A binder for this site on the heavy-metal-associated domain-containing protein has to cover a mostly helical, largely nonpolar surface while also accommodating its polar side chains, including an asparagine and a positively charged arginine. Burying the greasy parts is generally favorable, but polar groups stripped of water need new partners.

The target sequence: MTTLDIKFRYATQPSEAVLLALSGAREVYGIRRINFDREKQTVLVEYDATRLTGAVVANLLRRSGLDIVEELSLIPPPPTPAPAAPAA

The starting nanobody: QVQLVESGGGLVQSGDSLRLSCTASGRISSFLTVGWYRQAPGKRRELVADIFVFGFINYADSVKGRFTISRDNTKDTVYLQMNSLKPEDTAVYYCNAFDLFSDREYWGKGTQVTVSS

Predicted starting complex, target first:
Amino acid sequence: MTTLDIKFRYATQPSEAVLLALSGAREVYGIRRINFDREKQTVLVEYDATRLTGAVVANLLRRSGLDIVEELSLIPPPPTPAPAAPAA
Amino acid sequence: QVQLVESGGGLVQSGDSLRLSCTASGRISSFLTVGWYRQAPGKRRELVADIFVFGFINYADSVKGRFTISRDNTKDTVYLQMNSLKPEDTAVYYCNAFDLFSDREYWGKGTQVTVSS
């Protein structure tokens, strides 16, 4: 079983209606987790990649009423190399 | 390919009721949403009501309390009961269905609803 993550930015905070629609979609379509970061206006979706694709997930969010504006990279920037130890 | 056929439109007076029907050539339970949009002359097409496969229903604010969407999966038919009709409800009403996995949206040809004062 393959689980993948996908992250989006959205323009408008989801209404209660949007959240209820997404809850129903989670039960039916193999969405494992939907996490909102309301300060950054992002949503992270963990989904069953044997049943869904990222494009289908995006369409599901949009049709449920979430105003998706872009897909975000999940690859974190490489860690900054530790600076040379300062001459203490 | 899915075809949607609307019926039930007509000319009525303010305060009257109408029931629209939309019959699909395929199974309506296979769509993420089925529902109704409307377009008045010179205006953009707007959502009136839709129903999700898992039972969640949305209504436009302008029709809440007056319109009721329902479906009969055994007849592959979605209904819009329109009560307390107003002249501002005058529009062409379109049946719509969305297939999530094929990313296809299907539209009927529309049925005219005209509400006189």

Numbering is sequential along each chain, with no antibody scheme. None of these binders was made or assayed, so all structures and binding effects are predictions.

Initially, the binder's CDR2 lay mainly against the target's A17 to Y29 stretch, while CDR3 reached Y29 and the region from L52 to R63. Each mutant was built on the current lead, at first the starting nanobody. Substitutions always refer to the binder.

The first mutant, F56I+L100H, changed a CDR2 phenylalanine touching target A17, L20 and A21, and a CDR3 leucine touching target Y29, V56, N59 and L60. It underperformed badly in silico and could not be placed reliably. Histidine may have suited those mostly nonpolar surroundings poorly, but either substitution could have been responsible.

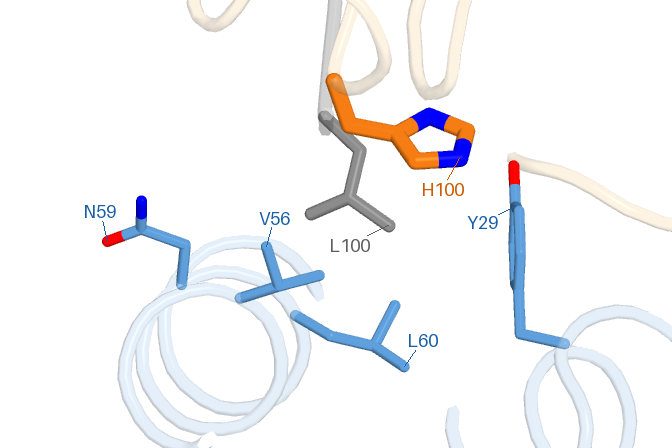
L100H laid onto the earlier pose, with the old side chain gray, the new one orange, and target Y29, V56, N59 and L60 blue. Only one of the repeated predictions is pictured each time, with dashes for its possible hydrogen bonds; the text goes by what most predictions agree on, which may be fewer bonds.

D103Y replaced a CDR3 aspartate that hydrogen-bonded to target N59. It was predicted to be strongly deleterious. No dependable binding geometry emerged, perhaps because the large ring was hard to accommodate or the negative charge mattered.

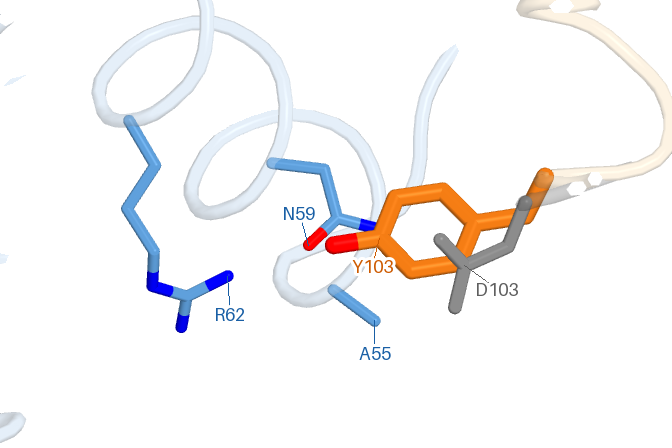
D103Y overlaid on the earlier pose, near target A55, N59 and R62.

F56R exchanged the ring lying against target A17, L20 and A21 for arginine. The modelled interface deteriorated sharply, leaving the binder's position uncertain. A long, charged side chain was probably a poor match for that nonpolar patch.

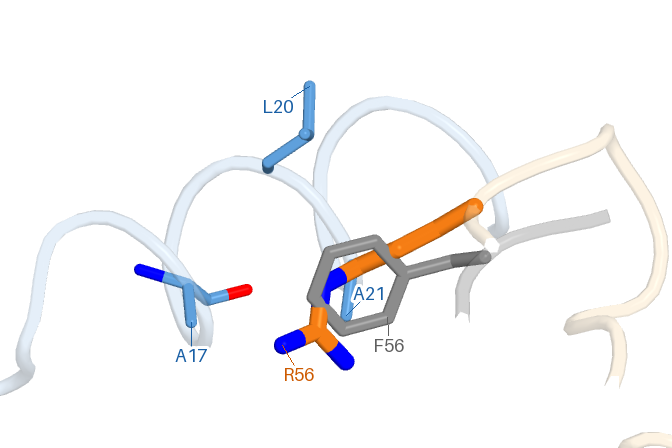
F56R beside target A17, L20 and A21.

L100Y put an aromatic ring where leucine had nestled among target Y29, V56, N59 and L60. This mutant fell far behind in silico, with no trustworthy placement. The space between those helices was plausibly too tight for tyrosine.

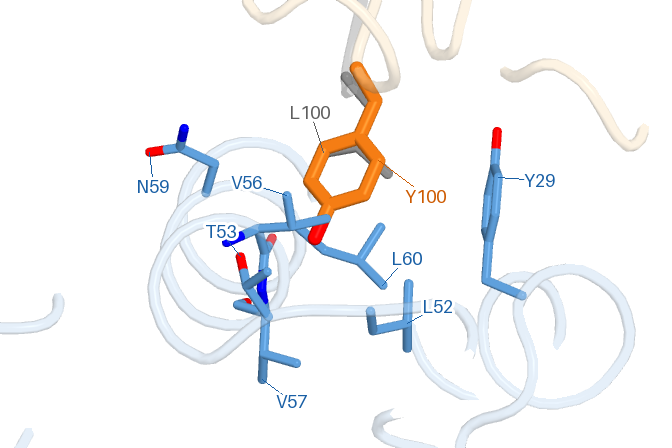
L100Y superimposed on the earlier pose, among target residues including Y29, V56, N59 and L60.

F56V+F101V shrank two phenylalanines, one on target A17, L20 and A21, the other in CDR3 on target Y29, L52 and V56. The pair was predicted to be deleterious. Its contacts were unresolved, though lost nonpolar surface at either position could explain the result.

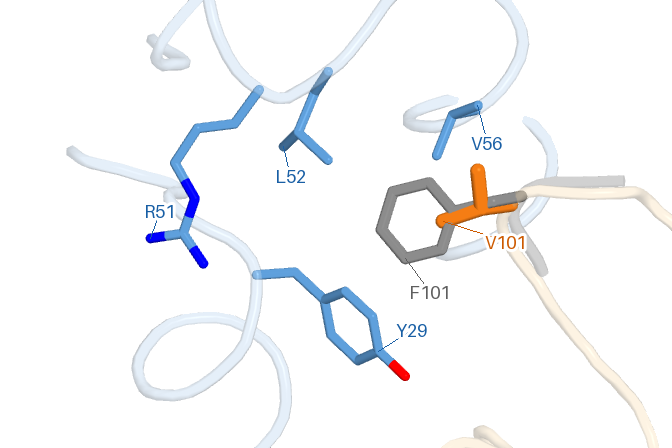
F101V with target Y29, R51, L52 and V56.

E105D shortened the CDR3 glutamate that formed a salt bridge with target R63. It outperformed the starting nanobody in silico and became the current lead. Aspartate kept the bridge, so the contacts did not explain the gain, although a shorter side chain may lose less freedom on pairing.

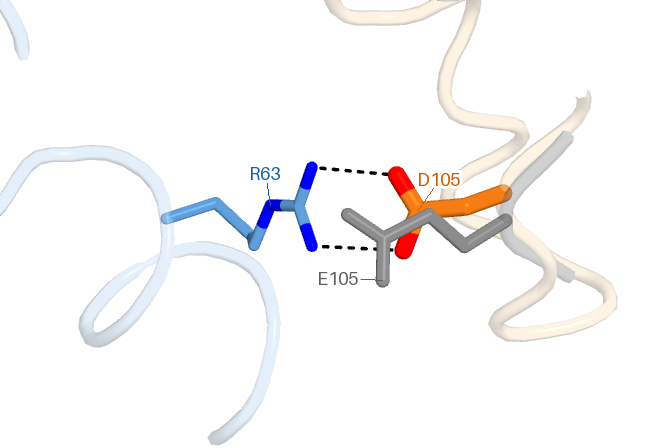
E105D next to target R63.

F54Y+L100V altered the CDR2 ring on target A21, G24, A25 and V28, along with the leucine against target Y29, V56, N59 and L60. The modelled interface improved, and both substitutions were carried forward. Y54 hydrogen-bonded to the backbone of target A21, while V100 kept the leucine's neighbors and added a hydrogen bond from its own backbone to N59. Elsewhere, binder T33 and N96 gained hydrogen bonds to target R63, and binder F52 reached A21. This suggested closer seating overall, which could not be credited to either substitution alone.

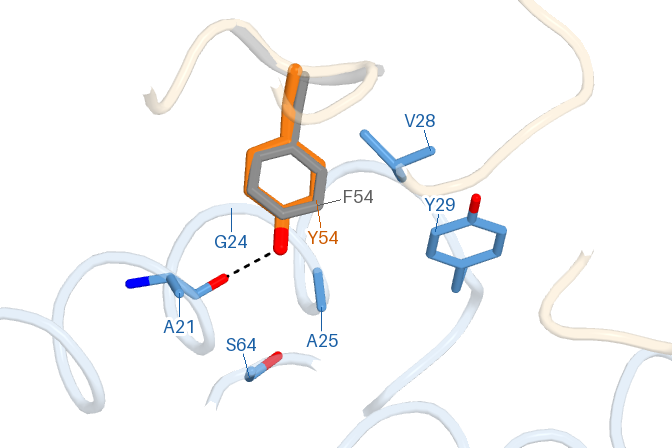
F54Y with target A21, G24, A25, V28, Y29 and S64.

V100I added a carbon to the valine that touched target Y29, V56 and L60 and bonded through its backbone to N59. It underperformed the current lead in silico. Isoleucine retained the packing but lost that bond, and binder N96 and F52 let go of target R63 and A21, respectively. Binder D103 regained its hydrogen bond to N59, yet the extra bulk seemed to have nudged the binder out of position.

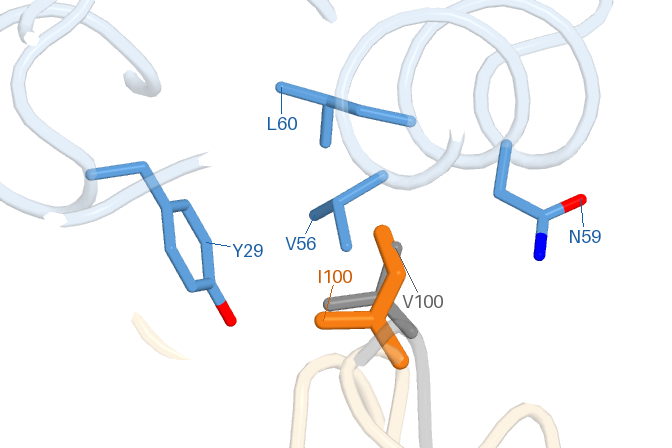
V100I among target Y29, V56, N59 and L60.

F31N+Y54F changed a CDR1 residue that only grazed target Y29 and removed the hydroxyl from the tyrosine bonded to target A21. The prediction was severely deleterious, with no clear binding mode. Losing that bond may have hurt, or F31 may have supported the binder's own loops.

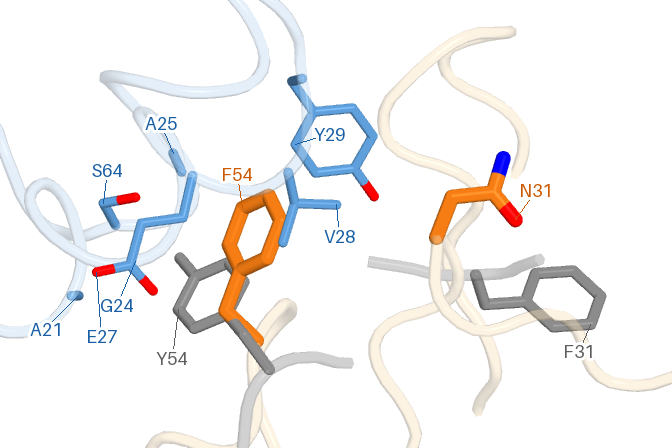
F31N+Y54F laid onto the earlier pose, near target residues including A21, G24, V28 and Y29.

F52Y added a hydroxyl to the CDR2 ring touching target A21 and S64. It was predicted to be neutral and was not kept. Y52 stayed on A21 and bonded to the backbone of target R63, but binder T33 lost its bond to R63, possibly an even trade.

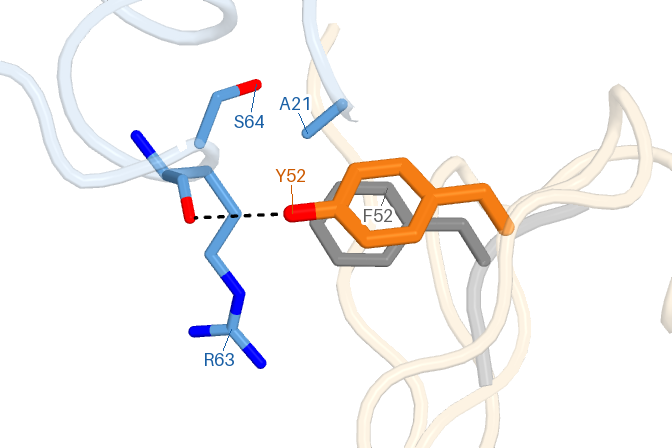
F52Y beside target A21, R63 and S64.

T33W+F98D replaced two partners of target R63, a hydrogen-bonding CDR1 threonine and a CDR3 ring resting against it. The modelled interface deteriorated greatly, and no reliable arrangement remained. Tryptophan may have crowded the arginine, or aspartate, despite its complementary charge, may have been a poor replacement for a flat ring.

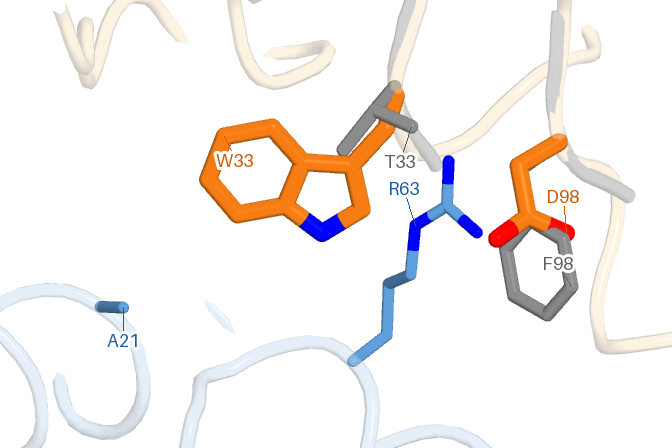
T33W+F98D overlaid on the earlier pose, with target A21 and R63.

Y54T+F56H changed the tyrosine on target A21, G24 and V28 and the phenylalanine on target A17, L20 and A21. In silico it underperformed by a wide margin, with its orientation unsettled. Threonine was probably too short to reproduce the tyrosine's packing and hydrogen bond, though histidine may have contributed.

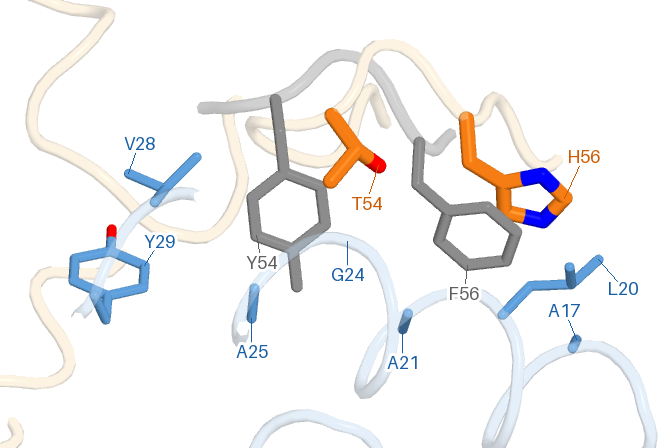
Y54T+F56H along target residues including A17, L20, A21, G24 and V28.

F52V+F56L substituted aliphatic side chains for two rings that shared target A21, the first also touching S64 and the second A17 and L20. This was predicted to be highly deleterious. Without a credible complex to inspect, reduced coverage of the helix was only a guess at the cause.

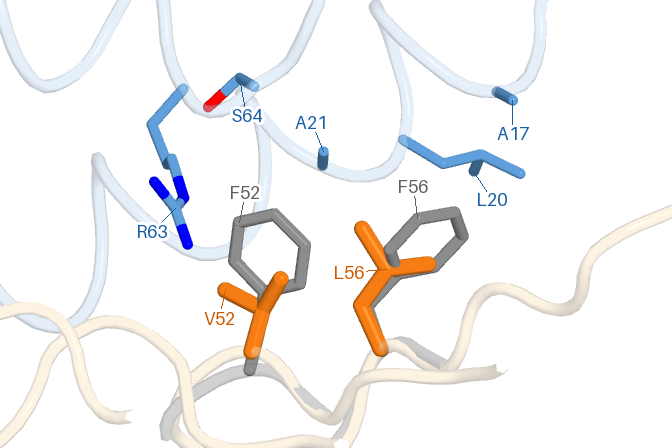
F52V+F56L superimposed on the earlier pose, with target A17, L20, A21, R63 and S64.

N96K put lysine in place of the CDR3 asparagine hydrogen-bonded to target R63. A large deterioration of the modelled interface followed. K96 sat close to the arginine, making charge repulsion the likely cause. Other contacts shifted too: binder T33 lost R63, binder F56 lost L20, and binder Y54 picked up target Y29 and S64.

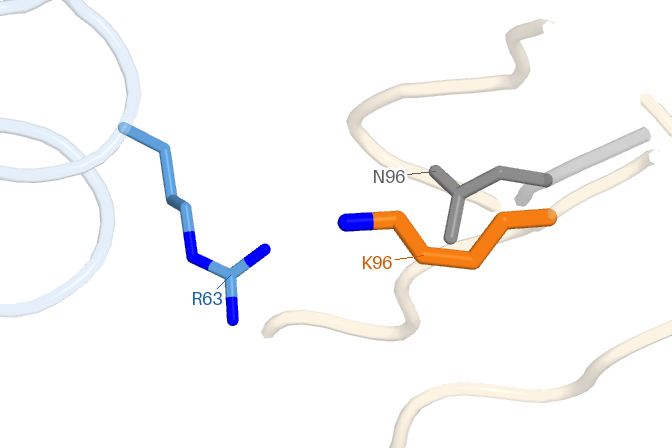
N96K near target R63.

F98P swapped the ring against target R63 for proline. It heavily underperformed the current lead in silico and had no well-defined placement. Proline offers no aromatic face and restricts the backbone, so it may have both uncovered the arginine and distorted CDR3.

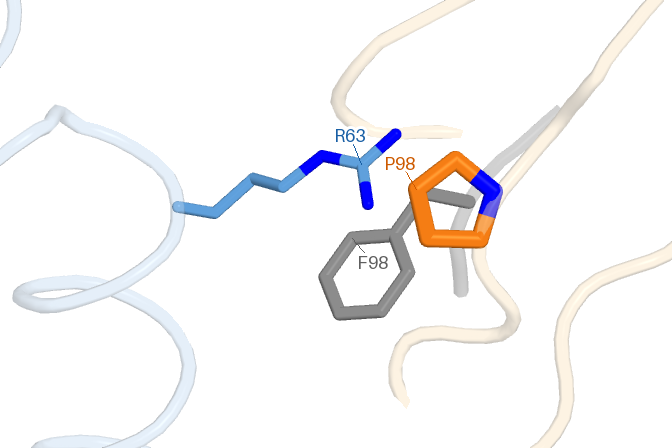
F98P laid onto the earlier pose, beside target R63.

F98Y gave that same ring on target R63 a hydroxyl. The substitution was predicted to be beneficial and joined the current lead. Y98 still lay against the arginine, consistent with a cation-aromatic interaction, while binder T33 and N96 lost their hydrogen bonds to it. The contacts alone did not account for the improvement.

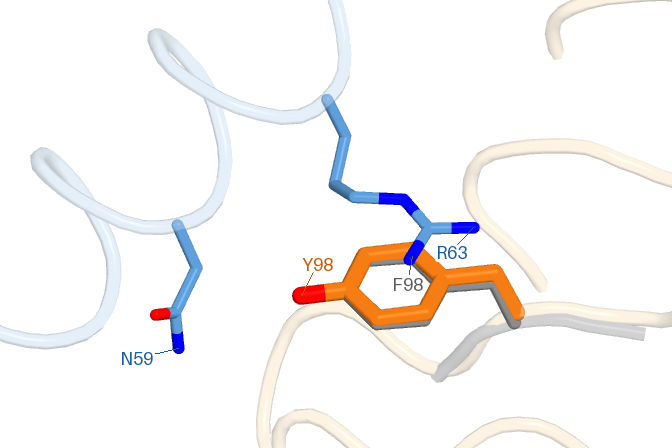
F98Y with target N59 and R63.

F56Q placed a neutral amide where phenylalanine touched target A17, L20 and A21. It performed about as well as the current lead in silico and was not adopted. Q56 lay against L20 and A21 and hydrogen-bonded to the backbones of A17 and A21, which apparently offset the missing ring.

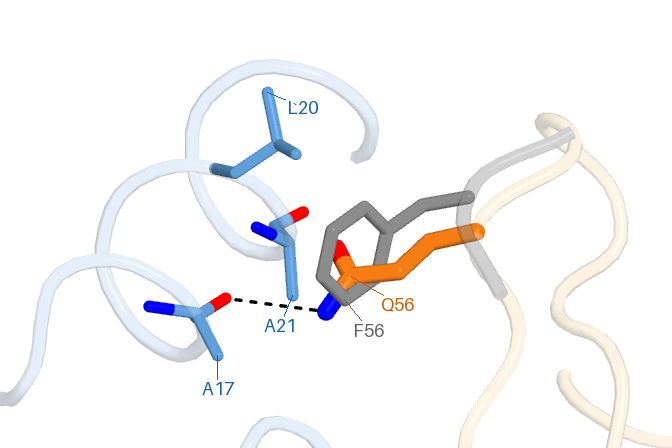
F56Q beside target A17, L20 and A21.

The best design overall was F54Y+F98Y+L100V+E105D. It far outperformed the starting nanobody in silico, although confidence in its predicted interface was only moderate.

Its sequence: QVQLVESGGGLVQSGDSLRLSCTASGRISSFLTVGWYRQAPGKRRELVADIFVYGFINYADSVKGRFTISRDNTKDTVYLQMNSLKPEDTAVYYCNAYDVFSDRDYWGKGTQVTVSS

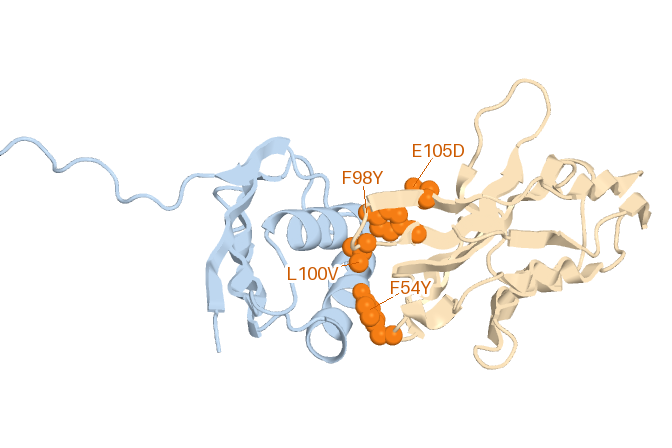
The final complex, with the target pale blue, the binder pale orange, and side chains differing from the start as orange spheres.

Taken together, the predictions favored meeting target R63 with an aromatic ring at binder position 98, preferably tyrosine, and a short acid at 105. Between target Y29, V56, N59 and L60, they favored a compact nonpolar residue at binder position 100, with valine ahead of isoleucine. Along the helix containing target A21, they favored tyrosine at binder position 54, although its gain was seen only together with V100. Binder position 52 accepted phenylalanine or tyrosine, and 56 accepted phenylalanine or a hydrogen-bonding glutamine. Binder L32, V53 and F101 completed the nonpolar cover around target Y29, though none was varied alone.

The predictions disfavored positive charge at binder positions 56 and 96, tyrosine at 100 or 103, proline at 98, and trimming the interface's aromatic rings in pairs.